Target, the ATP-dependent Clp protease ATP-binding subunit from Gammaproteobacteria (possibly a single domain): MKTVLIIKGLRQKYEAHHDVRYTNKAIQAAVDLSVKYITDRHLPDKAIDVIDEAGAKTRLIAPSKRKKTINVSDIESVVAKIARIPEKNGF

Starting binder, a nanobody numbered sequentially along its chain: QVQLQESGGGLVQAGGSLRLSCAASGSISGAAYVGWYRQAPGKLRELVAAILDNGTTAYADSVKGRFTISRDNAKNTVYLQMNSLKAEDTAVYYCNALYFPGGRFSWYWGQGTQVTVSS

Here is the predicted structure of the unmutated complex.
């Protein structure tokens, strides 16, 4: 639980930097899913990197179409990418 | 381009104390997060203690009550006071920092300092 406390302490800086908001559930998901699926890195760094990446993705979208709220599904997408979870290209 | 340098490691008897220092070449007050980590042979690095620029601290359960992280902005240094050391605390200790200078997010790592606790 201490990792969530760290990430909550950094939340405003990431929100200001990326011009987004994170839901509380998204913050918790970044911790929980990085623990479960990103096994070659350590907390809190991996959860912080997930938060940063999720916010950064919005900068690739035109400002008029850019979502302002990062939710659990956004976190899931980032974790899947970082963990290199194959979509349907398994052997 | 901040450089971090750990110092204060060494050989100490079980039950003893050490204070590690993480000195920054830039202003440590610009670091939103400073963490102390350790890595024993064959293991991944694990967080030991962290301090945020708002003063929030966090500790691994294995060191809570024995280790204290503190920040001295005037000296550009973050300290890890390690008391009641055990053999299990033997590891290379690293500091890292997350900087938000002018809206840039950058992780910086030190090179590590060895702590060896003998019985």
């Amino acid at each position: 639980m201490k990792t969530v406390l760290i990430i909550k302490g950094l939340r405003q800086k990431y929100e200001a930097h990326h011009d987004v908001r994170y839901t509380n559930k998204a913050i918790q998901a970044a911790v929980d899913l990085s623990v479960k699926y990103i096994t070659d890195r350590h907390l809190p760094d991996k959860a912080i990197d997930v938060i940063d990446e999720a916010g950064a993705k919005t900068r690739l979208i035109a400002p008029s179409k850019r979502k302002k709220t990062i939710n659990v599904s956004d976190i899931e997408s980032v974790v899947a990418k970082i963990a290199r979870i194959p979509e349907k290209n398994g052997f | 381009q901040v450089q971090l340098q750990e110092s204060g490691g060494g050989l100490v008897q079980a039950g003893g104390s050490l204070r590690l220092s993480c000195a920054a070449s830039g202003s440590i007050s610009g670091a939103a997060y400073v963490g102390w980590y350790r890595q024993a042979p064959g293991k991944l690095r694990e967080l030991v203690a962290a301090i945020l620029d708002n003063g929030t601290t966090a500790y691994a359960d294995s060191v809570k009550g024995r280790f204290t992280i503190s920040r001295d902005n005037a000296k550009n240094t973050v300290y890890l006071q390690m008391n009641s050391l055990k053999a299990e605390d033997t590891a290379v200790y690293y500091c890292n920092a997350l900087y938000f200078p002018g809206g840039r997010f950058s992780w910086y790592w030190g090179q590590g300092t060895q702590v060896t606790v003998s019985s």

The target site comprises a helical face from L5 to H18, loop residues H42 and L43, and an acid-rich helix from P44 to D52. All structures and binding effects here are computed, not measured. Each candidate adds replacements to the parent, the best binder so far.

## Candidate 1

Q: Binder A50 grazes target I6, L52 rests on target G9 and L10, and W107 meets target D45 and I48 and hydrogen-bonds to D49. Is A50G+L52F+W107D worth making?

A: Probably not; binding is predicted to fall sharply. No reliable pose emerges. Aspartate facing target acids is a plausible cause, but the three replacements cannot be separated.

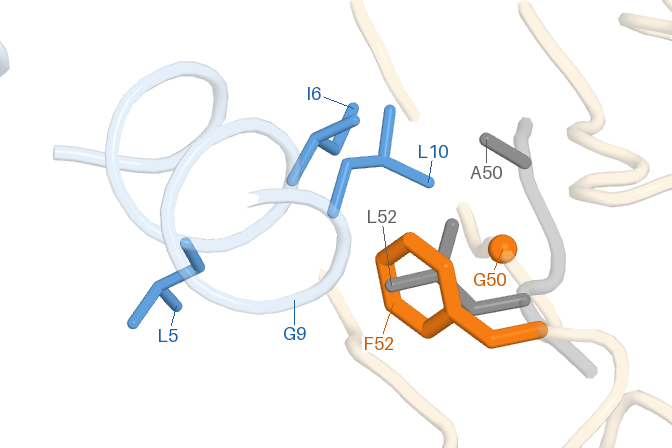
L52F and A50G near target L5, I6, G9 and L10, with old side chains gray, new ones orange and target residues blue. In every panel, a dashed line is a polar contact in that particular model; only those that persist from model to model count as bonds in the text.

## Candidate 2

Q: Binder A32 touches target K13, F100 touches target K13 and Y14, and N54 has no lasting contact. Is A32L+N54S+F100L predicted to bind more poorly than the parent?

A: No, it is modelled as a better binder and becomes the parent. L32 keeps K13, L100 moves to target H17, and S54 stays free. Leucine may cover lysine's hydrocarbon stem better than alanine, though no replacement is isolated.

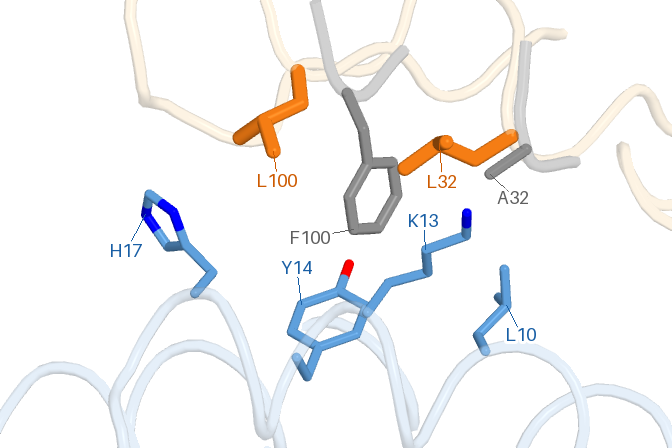
A32L and F100L with target L10, K13, Y14 and H17.

## Candidate 3

Q: Binder L32 leans on target K13, D53 forms a salt bridge with it, and A50 brushes target I6. Say whether L32V+A50M+D53Q raises predicted binding.

A: It doesn't; it lowers it. V32 adds target L10 and M50 settles against I6, but Q53 offers K13 only a hydrogen bond. Losing the charge pair may outweigh the added packing.

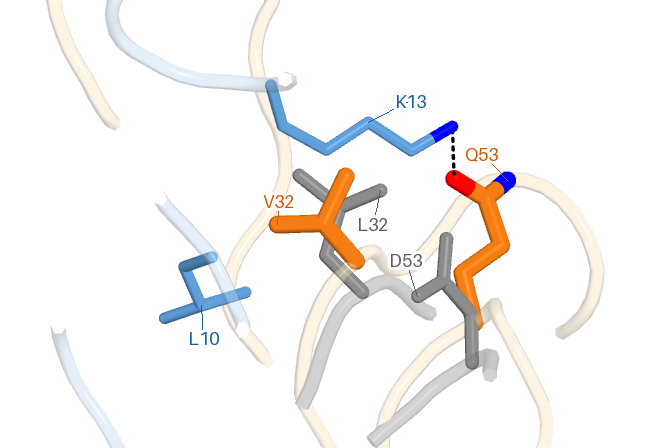
L32V and D53Q with target L10 and K13.

## Candidate 4

Q: Binder S29, in CDR1, makes no persistent target contact. Is S29G likely to strengthen binding?

A: No, it is predicted to be neutral, and the parent stays. Glycine makes no contact either, so this side chain seems to matter little.

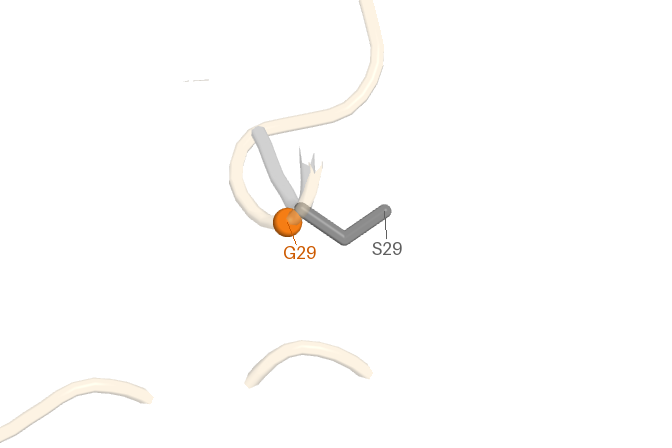
S29G, with no target residue close enough to draw.

## Candidate 5

Q: Binder A58, in CDR2, lies against target K2 and I6. Is A58V worth making?

A: Not for binding; little change is expected, and the parent stays. Valine touches the same residues, suggesting room for its extra methyl groups but little reward.

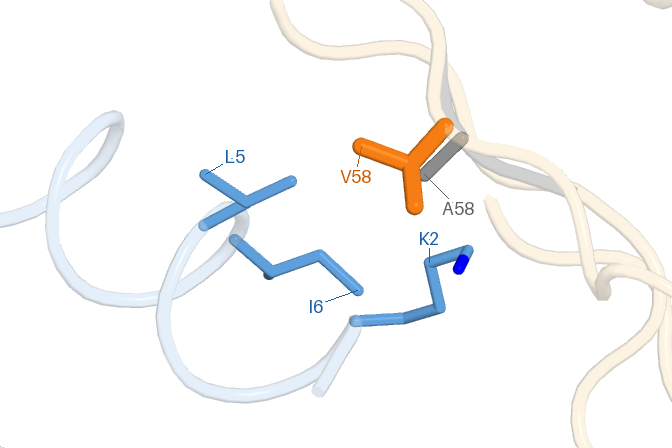
A58V with target K2, L5 and I6.

## Candidate 6

Q: Binder Y59 only skims target K2. Is Y59R predicted to bind more poorly than the parent?

A: No, it is modelled as equivalent and is not kept. Arginine also just skims K2, probably too loosely for the like charges to matter.

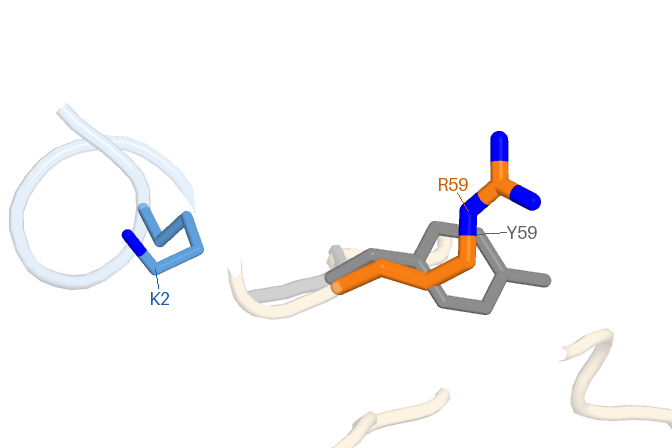
Y59R beside target K2.

## Candidate 7

Q: Binder A58 contacts target K2 and I6, while R104 in CDR3 has no regular partner. Say whether A58V+R104A raises predicted binding.

A: It does, and this becomes the parent. V58 keeps both contacts, and A104 makes none. Since A58V alone is neutral, the gain points to R104A, by itself or with valine. The contacts do not explain it.

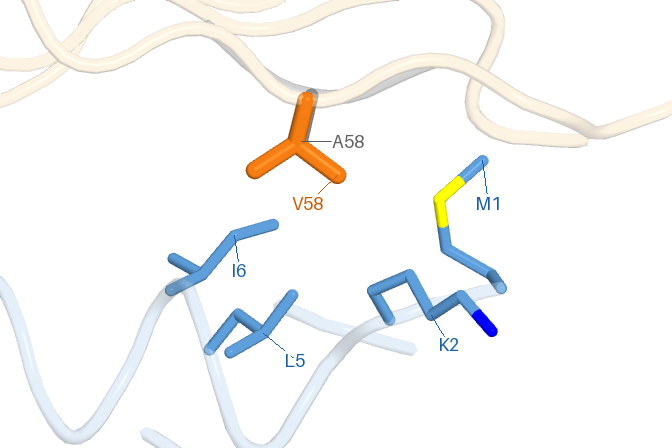
A58V with target M1, K2, L5 and I6.

## Candidate 8

Q: Binder Y33 spans target I6 and P44, N96 lightly touches target D45, and F105 covers target Y14, H17 and D52. Is Y33I+N96H+F105H likely to strengthen binding?

A: No, it is predicted to weaken it greatly. H96 reaches P44 and hydrogen-bonds to D45, but I33 retains only I6 and H105 disengages. The pose shifts, and binder Y37 loses its hydrogen bond to D45. The two original rings may be needed to seat the binder.

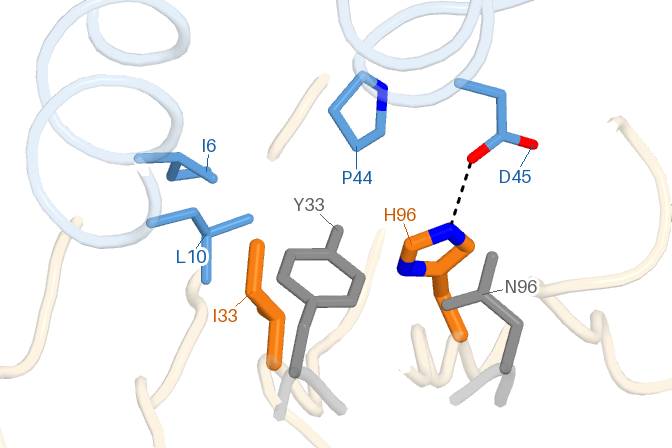
Y33I and N96H with target I6, L10, P44 and D45.

## Candidate 9

Q: Binder L52 sits against target G9 and L10. Is L52K worth making?

A: Probably not; a steep fall in binding is predicted, and the model finds no dependable placement. Glycine leaves a shallow, nonpolar spot on the helix that likely suits leucine better than a charge, especially with target K13 nearby.

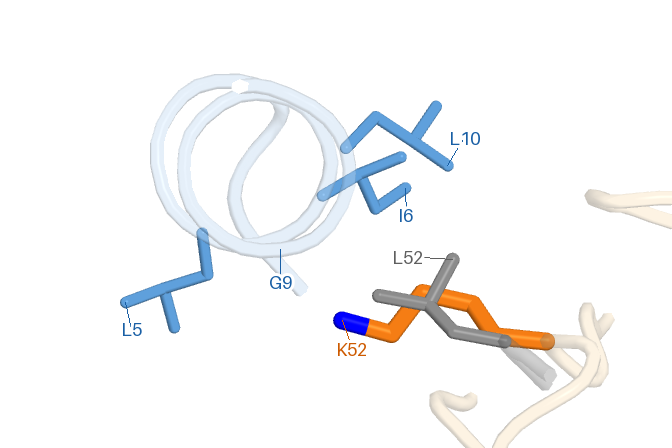
L52K with target L5, I6, G9 and L10.

## Candidate 10

Q: Binder S106, in CDR3, has no stable target contact. Is S106T predicted to bind more poorly than the parent?

A: No, it is modelled as a better binder and becomes the parent. T106 makes no contact itself, but neighboring F105 gains target K13, while binder L52 loses target L10. Branched threonine may steady the loop, an indirect effect the contacts cannot confirm.

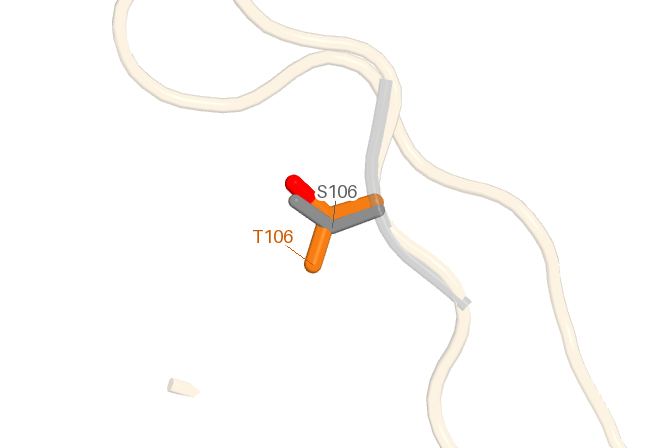
S106T, with no target residue within drawing range.

## Candidate 11

Q: Binder L98 touches target Y14, and L100 touches target H17. Say whether L98I+L100M raises predicted binding.

A: It doesn't; it lowers it greatly. I98 trades Y14 for target I48, and M100 spreads over K13, Y14 and H17. Elsewhere, binder Y33 loses target P44, L52 loses G9, and N96 loses a hydrogen bond to D45. The reshaped CDR3 may gain its contacts by unsettling the rest of the interface.

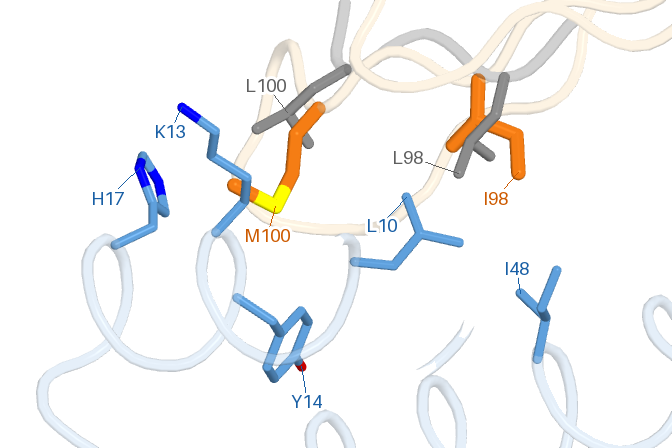
L100M and L98I with target L10, K13, Y14, H17 and I48.

## Candidate 12

Q: Binder L100 rests on target H17, and F105 meets target K13, Y14, H17 and D52. Is L100G+F105W likely to strengthen binding?

A: No, much weaker binding is predicted. W105 keeps those partners and hydrogen-bonds to H17, but G100 loses contact and binder G103 loses its backbone hydrogen bond to H17. Binder Y37 and L47 also slip off target H42 and P44, respectively. Glycine's flexibility or tryptophan's bulk could be responsible.

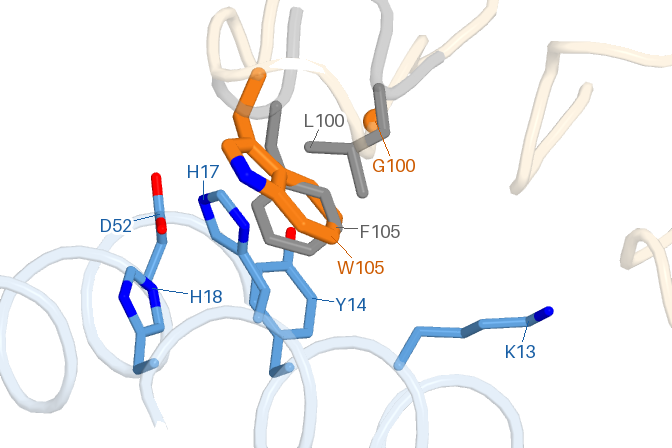
F105W and L100G with target K13, Y14, H17, H18 and D52.

## Candidate 13

Q: In the current parent, neither binder T56 nor P101 touches the target consistently. Is T56M+P101L worth making?

A: Probably, yes. A gain in binding is predicted, and this becomes the parent. M56 reaches target L5, binder L52 regains target L10, and L101 stays free. Methionine's long, nonpolar side chain plausibly extends the hydrophobic patch, though P101L may also contribute.

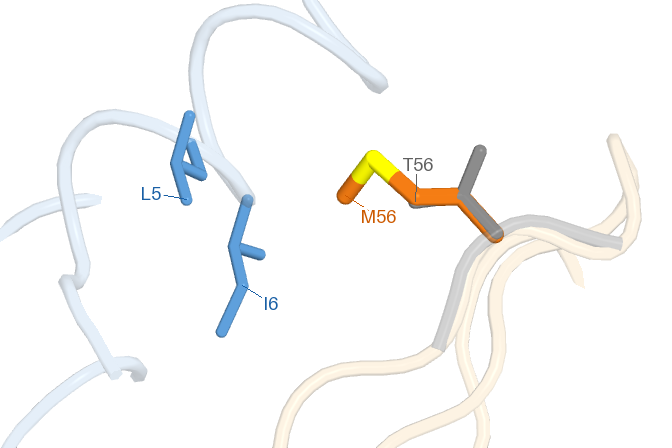
T56M with target L5 and I6.

## Candidate 14

Q: Binder L98 lies against the ring of target Y14. Is L98E predicted to bind more poorly than the parent?

A: Yes, it is modelled as a far poorer binder. E98 hydrogen-bonds to Y14 but sits close to target D49. Repulsion between the acids and the loss of nonpolar packing likely outweigh the new bond.

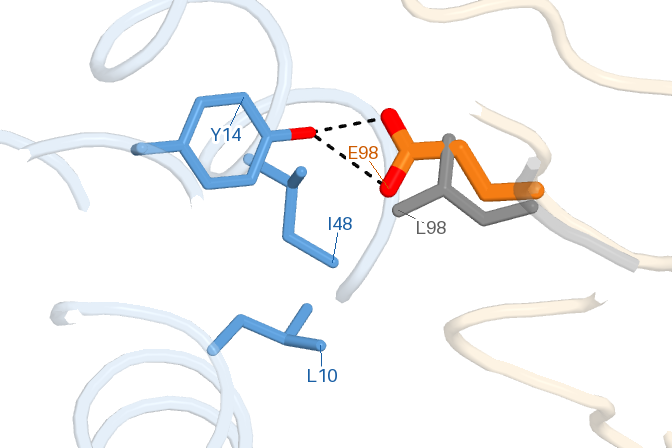
L98E with target L10, Y14 and I48.

## Candidate 15

Q: Binder Y33 bridges target I6 and P44. Say whether Y33G raises predicted binding.

A: It doesn't; it lowers it sharply. G33 contacts nothing, binder L47 slides from P44 toward target K2 and I6, and binder Y37 loses target H42 and its hydrogen bond to D45. Candidate 8 shows similar slippage, suggesting that tyrosine's reach holds the framework in position.

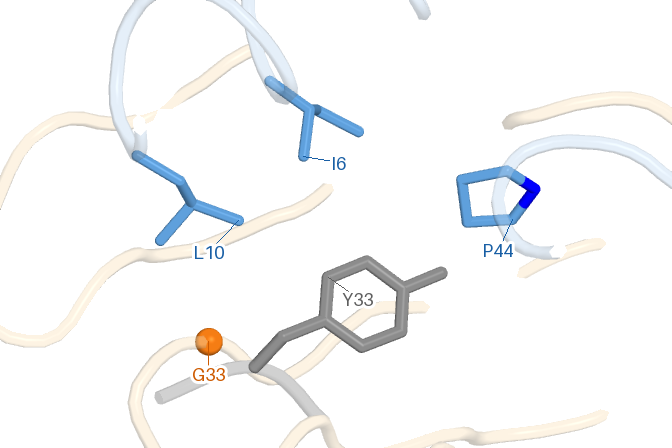
Y33G with target I6, L10 and P44.

## Candidate 16

Q: Binder L32 touches target K13, L98 touches target Y14, and W107 lies on target D45 and I48 while hydrogen-bonding to D49. Is L32R+L98G+W107Y likely to strengthen binding?

A: No, it is predicted to weaken it severely, and no trustworthy pose results. Arginine could repel K13, glycine removes the side chain facing Y14, and tyrosine may not reproduce tryptophan's fit. Their shares are unknown.

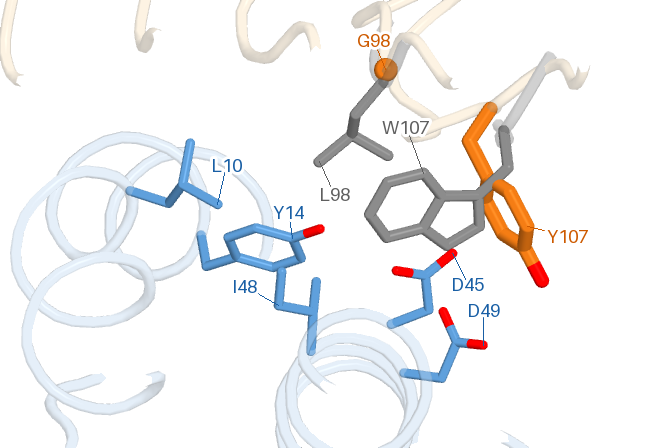
W107Y and L98G overlaid on the parent's pose, with target L10, Y14, D45, I48 and D49.

## What the target wants

The best design is candidate 13, carrying A32L+N54S+T56M+A58V+F100L+P101L+R104A+S106T. It is predicted to bind far better than the start, with a confidently modelled interface.

Final binder: QVQLQESGGGLVQAGGSLRLSCAASGSISGALYVGWYRQAPGKLRELVAAILDSGMTVYADSVKGRFTISRDNAKNTVYLQMNSLKAEDTAVYYCNALYLLGGAFTWYWGQGTQVTVSS

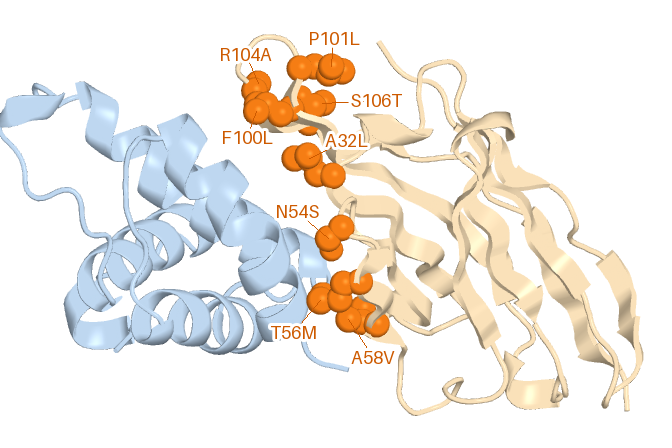
The final complex, with the target pale blue, the binder pale orange and side chains that differ from the start as orange spheres.

Along the target's L5 to H17 face, the predictions favor nonpolar binder side chains: M56 on L5, L52 on G9 and L10, L98 on Y14 and L100 on H17. Target K13 takes both packing from binder L32 and a salt bridge from D53.

They also favor keeping the binder's aromatics: Y33 between target I6 and P44, F105 across Y14, H17 and D52, and W107 on I48 with a hydrogen bond to D49. Binder Y37, R45, L47 and W109 enclose target H42 and P44, while Y37 and N96 hydrogen-bond to D45. The evidence is most direct for Y33, L52 and L98, each replaced alone. Outside the contacts, the predictions favor T106 and, alongside V58, A104.

The predictions argue against lysine at binder position 52, acids facing target D45 or D49, and glycine in place of the side chains that carry the interface. An added hydrogen bond or wider packing brings no predicted gain here when established contacts are lost with it.